Mutational analysis of a minibinder designed against PilW

The target is the bacterial type IV pilus biogenesis/stability protein PilW.

Target sequence: MDFRDEEDMLFDVDNLIEEGAVKEAKALLYKVLENYPDYSKAHNHLGWIYHYKMLDYEKAEMHYKLAVKFAGNYHSPYHNYAYLLIDKGYNEEMLTFGEKALQIKTVDESIIFSLIAKAHELNGDFFKAYSYYKKAKQKALRNDFIKDIDASLQRLHNKMSIFQKLKLIFK

Starting binder sequence: MSKEERRKAVKKTLRELLENYSQALASDPEGFARNVLGELKEDLSEEEFEEAREIYDEVAREILAELEAEAAAQ

Here is the predicted structure of the unmutated complex.
């Protein structure tokens, strides 16, 4: 009989993922869910595996939704589900979900603002996208993330200048 | 600038914009057009805007046809 609690088993999952043993990590996560079906962290880890390792976005979405449902103050599934929505091209869903995620005190607002900005950019609303990337930068604390936001701002600055170029051609 | 030279310049500029967002354009062509063209409408005369819209529609059709042909070749 395995007497490890769900946190100990999740620690083993993290080590398996780090070692590249994805099938083993997945199997252990399902074993955790047999005993703890509402365990947000297990669903979040399964969602991440399906999202980035197996590229099964439908199963990733299913598990991220459960992870969000049972998250409480656990912020990670809010970030991860938002990234999946962008990867799936579900820009309107991202805008709606982003409003919900911003109400969770433990989420990183800079991440959510950057993904709202990306949704606007993919919708062709470049001026709104620019505004939200600026909000994201104002909240960002990590230099590598700030660098990514700056690249997005430069990209959008160049696109916004295209509208000025078009207007000048008609003169 | 001649009318032909203007049309060519507008088309080149719009194609540069839309090529970088071809997948987003494909996923919601009408929504994408509404947002991009909406930004132009305020600063152009009615005649200028209609010319820009017609050229936009032409470029968008070309890009969507290219994506469809590329998918069929896979």
């Amino acid at each position: 009989m395995d007497f490890r609690d769900e946190e100990d088993m999740l620690f083993d999952v993290d080590n398996l993922i780090e070692e590249g043993a994805v099938k083993e990590a997945k199997a252990l996560l399902y074993k955790v869910l047999e005993n703890y079906p509402d365990y947000s962290k297990a669903h979040n880890h399964l969602g991440w595996i399906y999202h980035y390792k197996m590229l099964d976005y439908e199963k990733a979405e299913m598990h991220y939704k459960l992870a969000v449902k049972f998250a409480g103050n656990y912020h990670s599934p809010y970030h991860n589900y938002a990234y999946l929505l962008i990867d799936k091209g579900y820009n309107e869903e991202m805008l709606t979900f982003g409003e919900k995620a911003l109400q969770i005190k433990t989420v990183d607002e800079s991440i959510i603002f950057s993904l709202i900005a990306k949704a606007h950019e993919l919708n062709g609303d470049f001026f709104k996208a620019y505004s939200y990337y600026k909000k994201a930068k104002q909240k960002a604390l990590r230099n590598d993330f700030i660098k990514d936001i700056d690249a997005s701002l430069q990209r959008l600055h160049n696109k916004m200048s295209i509208f000025q170029k078009l207007k000048l051609i008609f003169k | 600038m001649s009318k032909e030279e203007r049309r060519k310049a507008v088309k080149k500029t719009l194609r540069e914009l839309l090529e970088n967002y071809s997948q987003a354009l494909a996923s919601d062509p009408e929504g994408f057009a509404r947002n991009v063209l909406g930004e132009l409408k305020e600063d152009l005369s009615e005649e200028e805007f209609e010319e820009a819209r017609e050229i936009y529609d032409e470029v968008a059709r070309e890009i969507l046809a290219e994506l469809e042909a590329e998918a069929a070749a896979q």

All structures and effects on binding described here are computational predictions, not measurements.

The first design introduces L40M into helix 3 of the starting binder, which serves as the parent unless a design improves on it. In the presence of L40M, predicted binding appears unaffected. Neither binder can be placed reliably on PilW, so this exchange of similarly sized hydrophobic side chains cannot be read in terms of contacts. It is not kept.

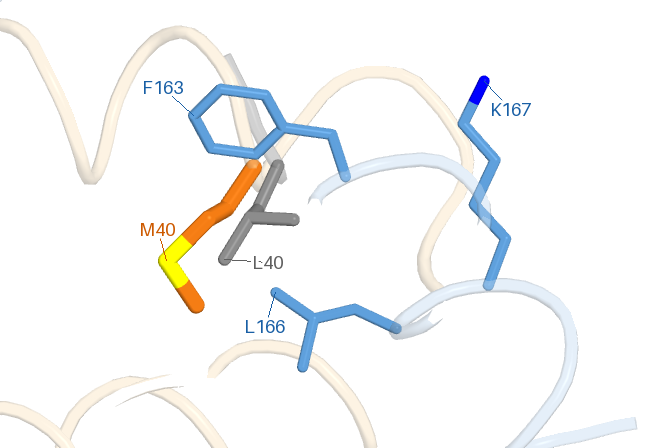
L40M near target F163, L166 and K167, with the old side chain in gray, the new one in orange and target residues in blue. These views use one predicted model apiece and draw its polar contacts as dashes; some don't hold up in repeat predictions, and the text doesn't count them.

The binder carrying E16L/D28H is predicted to underperform the parent. The mutations remove negative charges from helix 1 and from the loop after helix 2. The binding mode is uncertain both before and after, leaving the decline unexplained, and the parent is retained.

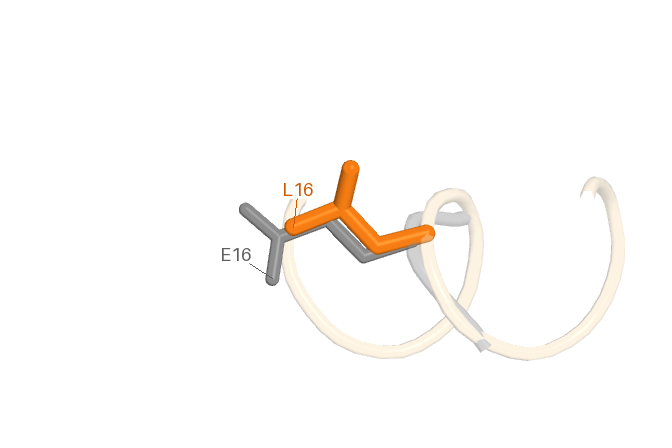
E16L, with the parent superimposed on the variant's pose and no target residue near enough to draw.

With V10G/A24P, the binder is expected to hold the target less firmly. Again there is no dependable complex to inspect. Glycine in helix 1 and proline in helix 2 could each destabilize helical structure, but their effects are not separated, and both are discarded.

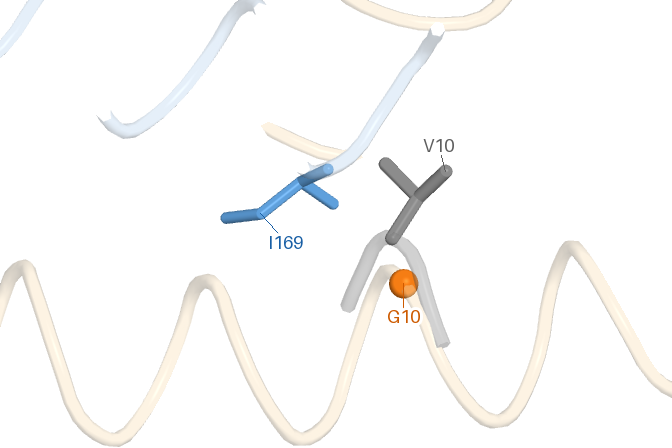
V10G near target I169, with the parent superimposed on the variant's pose.

In predicted binding, the D28H/E51I variant is greatly improved. A well-defined complex emerges, in which binder loop residue H28 forms a hydrogen bond to the backbone of target G89, while I51 in binder helix 4 grazes target F170. Histidine can donate a hydrogen bond, as a charged aspartate cannot, and isoleucine is a more suitable neighbor than glutamate for an aromatic ring. D28H brings no net gain when paired with E16L, so the accompanying mutation seems to matter, but neither change here is tested alone. This design becomes the parent.

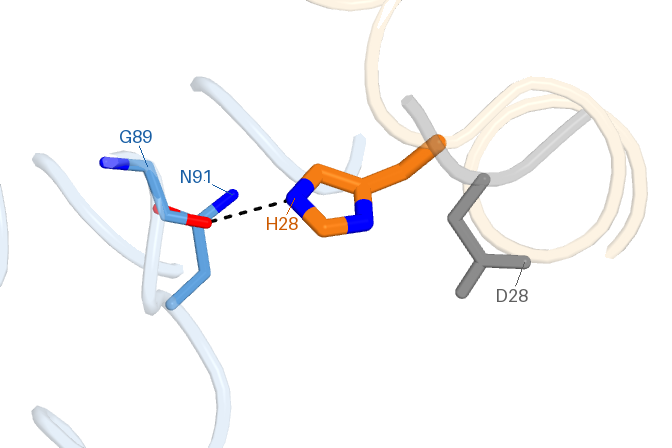
D28H near target G89 and N91.

Given N20D, binding is expected to improve. In the loop after binder helix 1, N20 makes only marginal contact with target K159, whereas D20 forms a salt bridge with it. Aspartate adds a negative charge with almost no change in size, which probably accounts for the gain. Elsewhere, binder I51 settles against target F170, and binder L40 loses contact with target K167. N20D is carried forward, making the parent N20D/D28H/E51I.

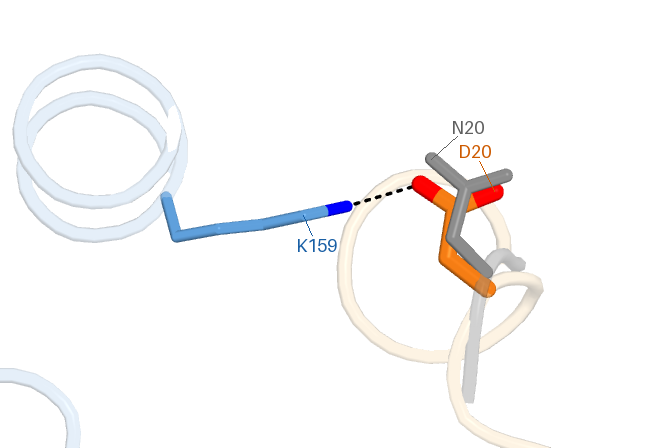
N20D beside target K159.

For G38A, the prediction is that binding stays flat. Neither glycine nor alanine at this helix 3 position contacts the target consistently. Alanine generally favors a helix, but no benefit is apparent here, and the parent keeps G38.

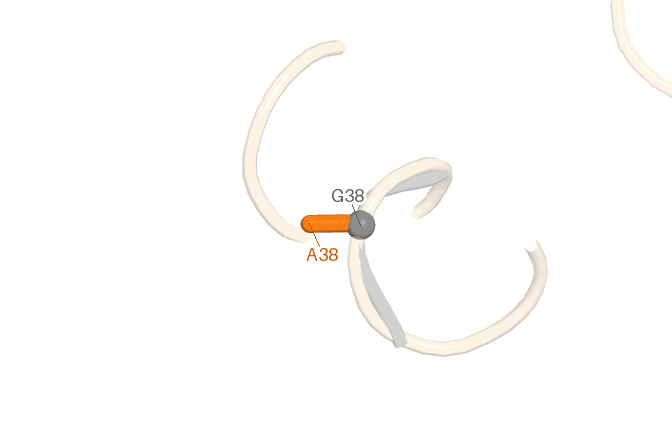
G38A, with no target residue near enough to draw.

In the presence of L44M, modelled binding appears unchanged. Methionine in the loop after helix 3 rests against target F170, as leucine does, suggesting that either hydrophobic side chain can cover the ring. Binder E39 gains a backbone hydrogen bond with target K167 and binder A52 closes on target F170, yet these bring no clear advantage. The mutation is not adopted.

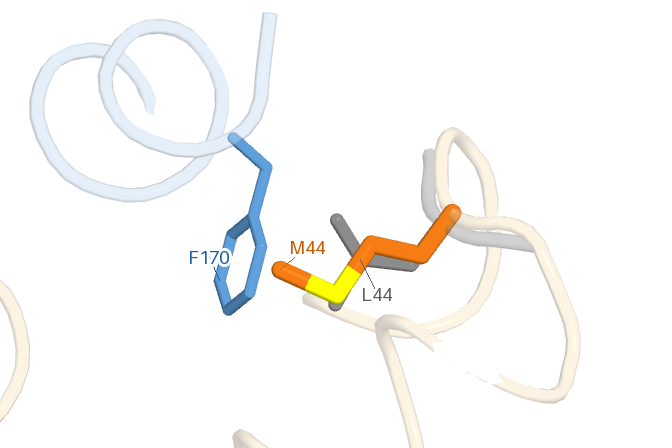
L44M beside target F170.

The binder carrying R6F/L17F is predicted to fall far short of the parent. In the parent's helix 1, R6 lies against target F170, and L17 nestles among target F126, K159, I162 and F163, with a backbone hydrogen bond to K159. The variant no longer has a reliable placement. A phenyl ring may be too bulky for the space around position 17, although the change at position 6 could also contribute. Both mutations are dropped.

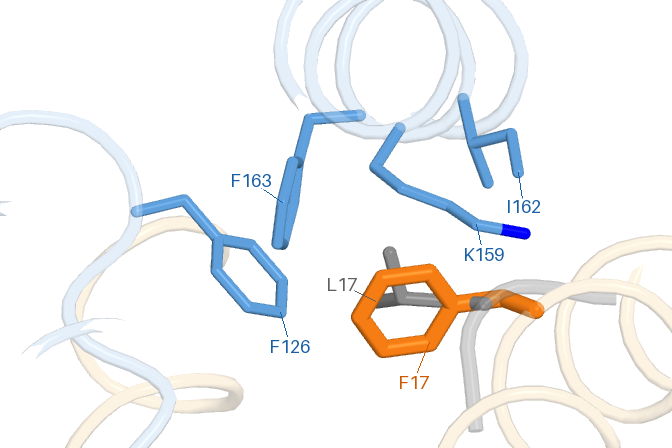
L17F among target F126, K159, I162 and F163.

With V36L/I51A, the modelled binder holds the target much less firmly. In the parent, V36 in helix 3 meets target G124 and F163, and I51 contacts target F170; the variant's position is uncertain. Leucine may crowd a site fitted to valine, and alanine may be too short to reach the ring. Either could be responsible, and neither is kept.

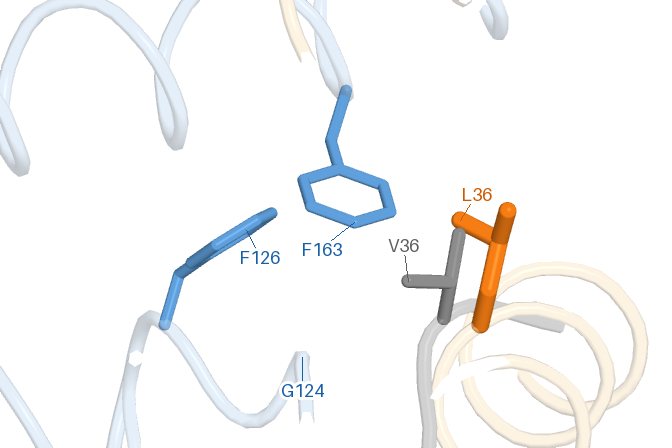
V36L near target G124, F126 and F163, with the variant superimposed on the parent's pose.

Predicted binding of the L40W/D43Q variant is severely impaired. In the parent's helix 3, L40 lies against target F163 and L166, while D43 touches target K167 and forms a salt bridge with it. The variant has no settled binding mode. Tryptophan may not fit where leucine sits, and glutamine gives up the charge pairing, but this design cannot distinguish the two effects. The parent is retained.

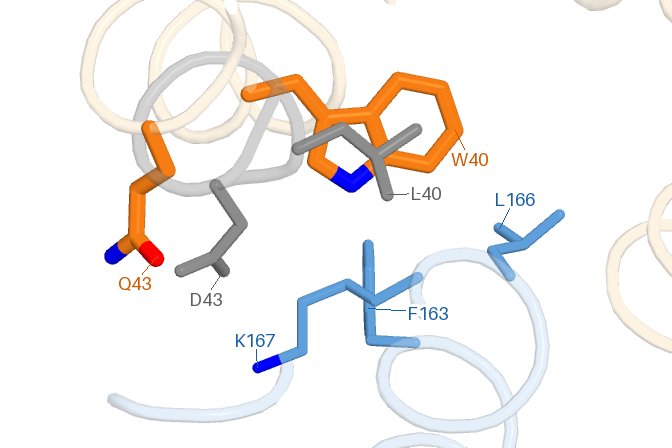
L40W/D43Q near target F163, L166 and K167, with the variant superimposed on the parent's pose.

Given A52W, binding is expected to be greatly diminished. A52, in binder helix 4, only brushes target F170, yet this single mutation leaves no well-defined complex. A light contact need not mean spare room: the large indole probably collides with the target or disturbs the packing of the binder's own helices. The parent keeps A52.

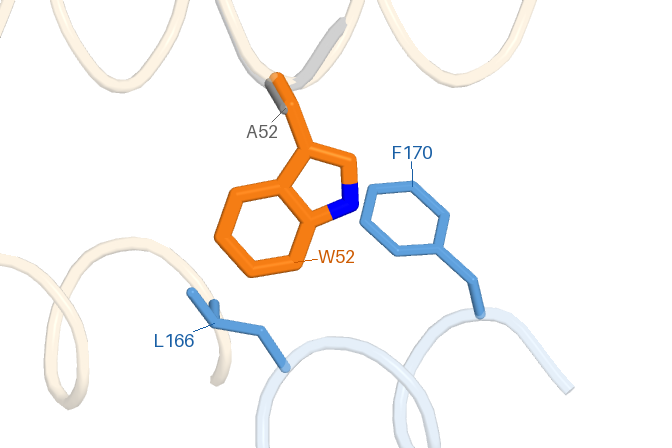
A52W near target L166 and F170, with the variant superimposed on the parent's pose.

For L17N/F32I, predicted binding is sharply down. The parent's L17 occupies the largely hydrophobic site formed by target F126, K159, I162 and F163, and its F32, in helix 3, covers target L122, N123 and G124. No contacts can be assigned reliably in the variant. Asparagine would put a polar amide in nonpolar surroundings, and isoleucine lacks the broad face of phenylalanine. Together with R6F/L17F, this suggests that both size and hydrophobicity matter at position 17, although neither design isolates it. The mutations are discarded.

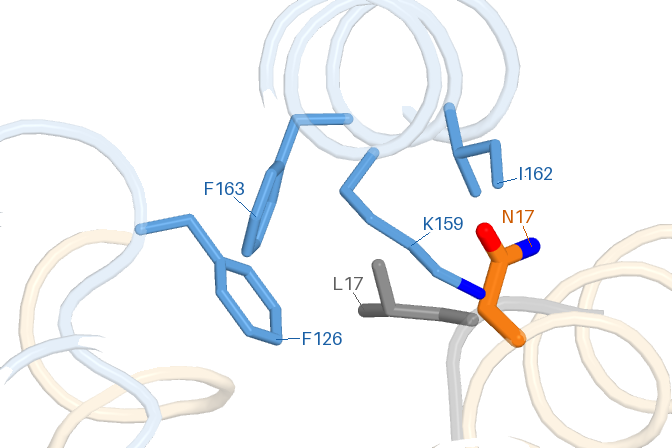
L17N among target F126, K159, I162 and F163, with the variant superimposed on the parent's pose.

In the presence of Y21L/V36H, computed binding appears much weaker. Binder loop residue Y21 donates or accepts a hydrogen bond with target E121 and rests against E121, F126 and K159, while binder V36 meets target G124 and F163. The mutated complex is poorly defined. Leucine has neither the ring nor the hydroxyl of tyrosine, and histidine is larger and more polar than valine, so either change could explain the loss. Neither is carried forward.

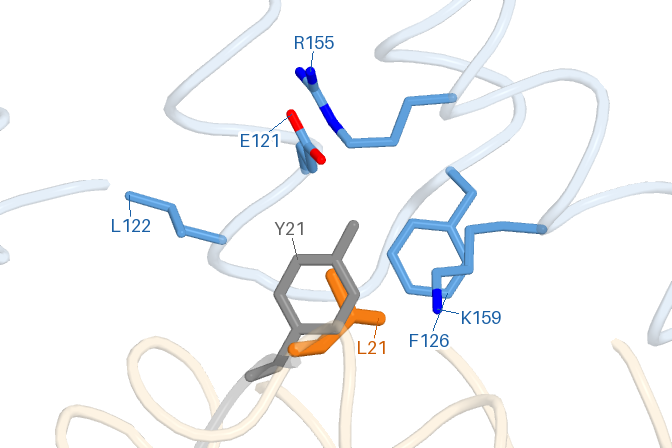
Y21L near target E121, L122, F126, R155 and K159, with the variant superimposed on the parent's pose.

The binder carrying V36K is predicted to underperform the parent by a wide margin. Valine's contacts with target G124 and F163 give way to an uncertain binding mode, and here position 36 alone is responsible. A long, charged side chain is probably hard to bury between a glycine and an aromatic ring. All three replacements tried here are larger than valine, consistent with a tight site, and V36 stays.

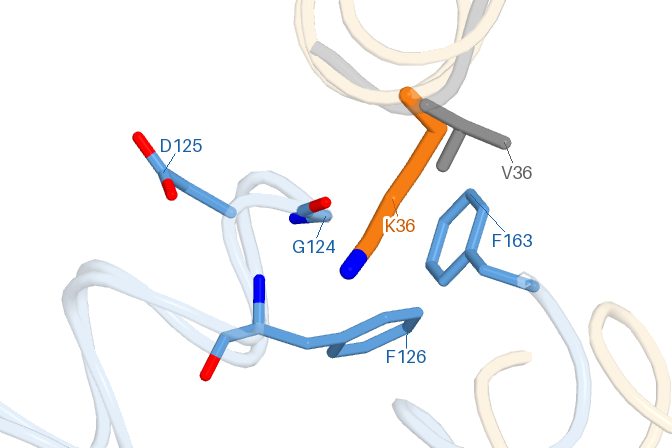
V36K near target G124, D125, F126 and F163, with the variant superimposed on the parent's pose.

With H28Y/F32M, the binder is expected to hold the target less firmly. The complex remains well defined, but binder Y28 leans on target E92 and N123 instead of making histidine's hydrogen bond to the G89 backbone. Binder M32 keeps phenylalanine's contacts with target N123 and G124 while losing L122. Elsewhere, binder Y21 reaches target L122 and binder E39 forms a salt bridge with target K167. These additions apparently do not compensate for the lost hydrogen bond, the lost ring at position 32, or both. The parent is unchanged.

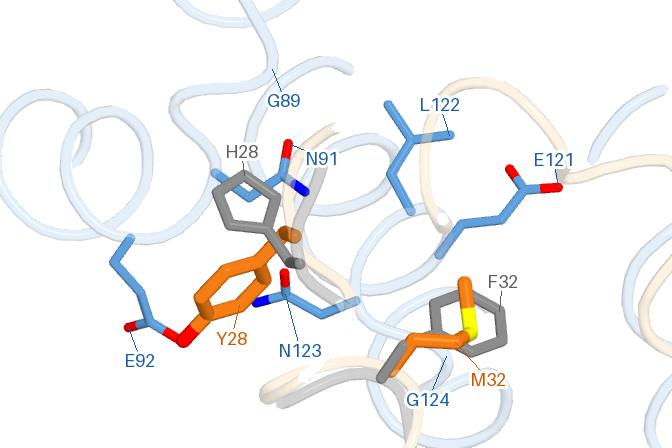
H28Y/F32M near target G89, N91, E92, E121, L122, N123 and G124.

In modelled binding, the N35R/E39M variant is strongly impaired. In the parent's helix 3, N35 forms a hydrogen bond to the backbone of target N123 and sits against G124 and D125, while E39 lies along target F127 and F163. The variant cannot be positioned with confidence. Arginine is probably too long to reproduce asparagine's close approach to the backbone. Methionine might suit the aromatic neighbors, but its own effect is unknown, and both mutations are set aside.

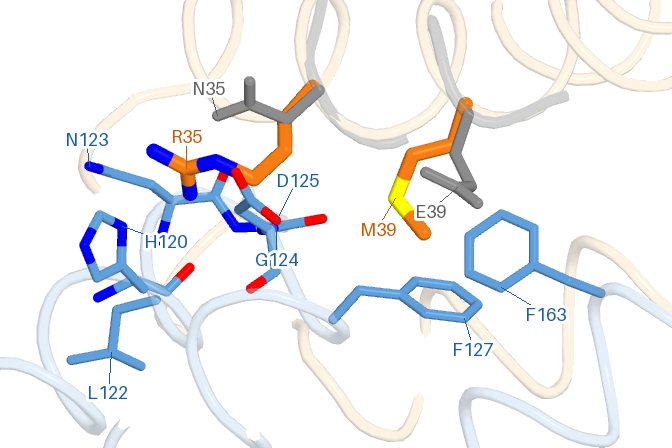
N35R/E39M near target H120, L122, N123, G124, D125, F127 and F163, with the variant superimposed on the parent's pose.

Given A26G/D43Q, binding is expected to improve. Position 26, in binder helix 2, has no consistent target contact as either residue. Binder Q43 still lies against target K167 but lacks aspartate's salt bridge. Binder L44 also comes into contact with K167, while binder L40 loses contact with target L166. These changes do not clearly explain the gain, which cannot be assigned to either mutation. They do suggest that the salt bridge is dispensable, and that tryptophan is the likelier cause of the loss with L40W/D43Q. Both mutations enter the parent.

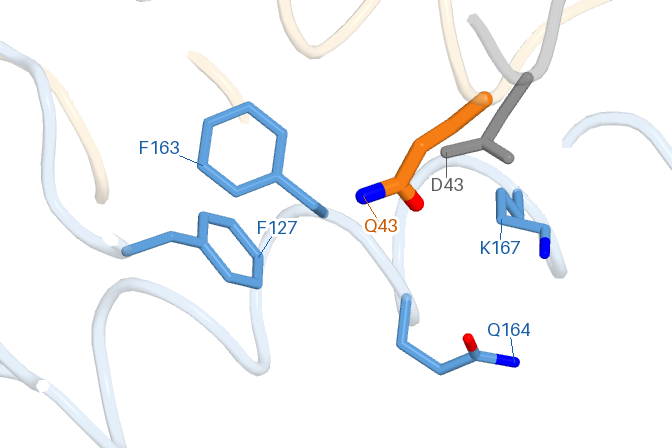
D43Q near target F127, F163, Q164 and K167.

For A24R/Q43R, the prediction is that binding drops steeply. In the parent, A24 in helix 2 sits against target L122 and Q43 against target K167; the variant has no dependable placement. Arginine may be too large for the space alanine fills, and at position 43 it would bring a positive charge next to a lysine. The two effects are not separated, and neither mutation is kept.

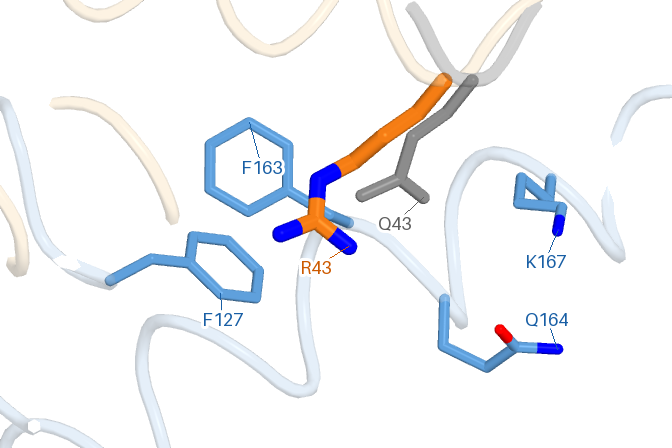
Q43R near target F127, F163, Q164 and K167, with the variant superimposed on the parent's pose.

The best design overall is N20D/A26G/D28H/D43Q/E51I, which has a confidently modelled interface and is predicted to bind far better than the starting binder.

Final binder sequence: MSKEERRKAVKKTLRELLEDYSQALGSHPEGFARNVLGELKEQLSEEEFEIAREIYDEVAREILAELEAEAAAQ

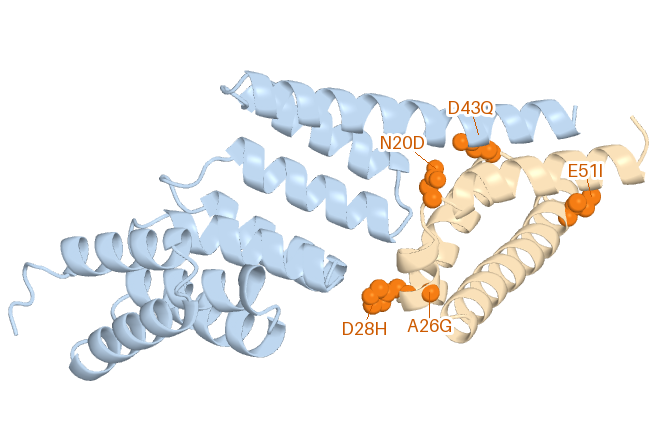
The final complex, with the target in pale blue, the binder in pale orange and the side chains that differ from the start as orange spheres.

The predictions favor a binder that covers the hydrophobic surface around target F126, I162, F163, L166 and F170 with moderately sized nonpolar side chains. Binder L17, V36 and L40 gather around F163, and L14 meets L166. Binder V10, L44 and I51 help enclose F170, with methionine an equivalent option at position 44. Along target residues 121 to 125, the favored arrangement has aromatic side chains at binder positions 21 and 32 and a small one at 24. The favored polar contacts are an aspartate at binder position 20 paired with target K159, and hydrogen bonds from binder Y21 to target E121 and from binder H28 and N35 to the backbones of target G89 and N123. A neutral glutamine suffices at position 43, beside target K167.

The predictions argue most directly against lysine at binder position 36 and tryptophan at 52, each tested alone. With less certainty, because the mutations come in pairs, they also disfavor added bulk at 17, 24, 35, 36 and 40, a polar residue at 17, loss of the rings at 21 and 32, alanine or glutamate at 51, and a positive charge at 43.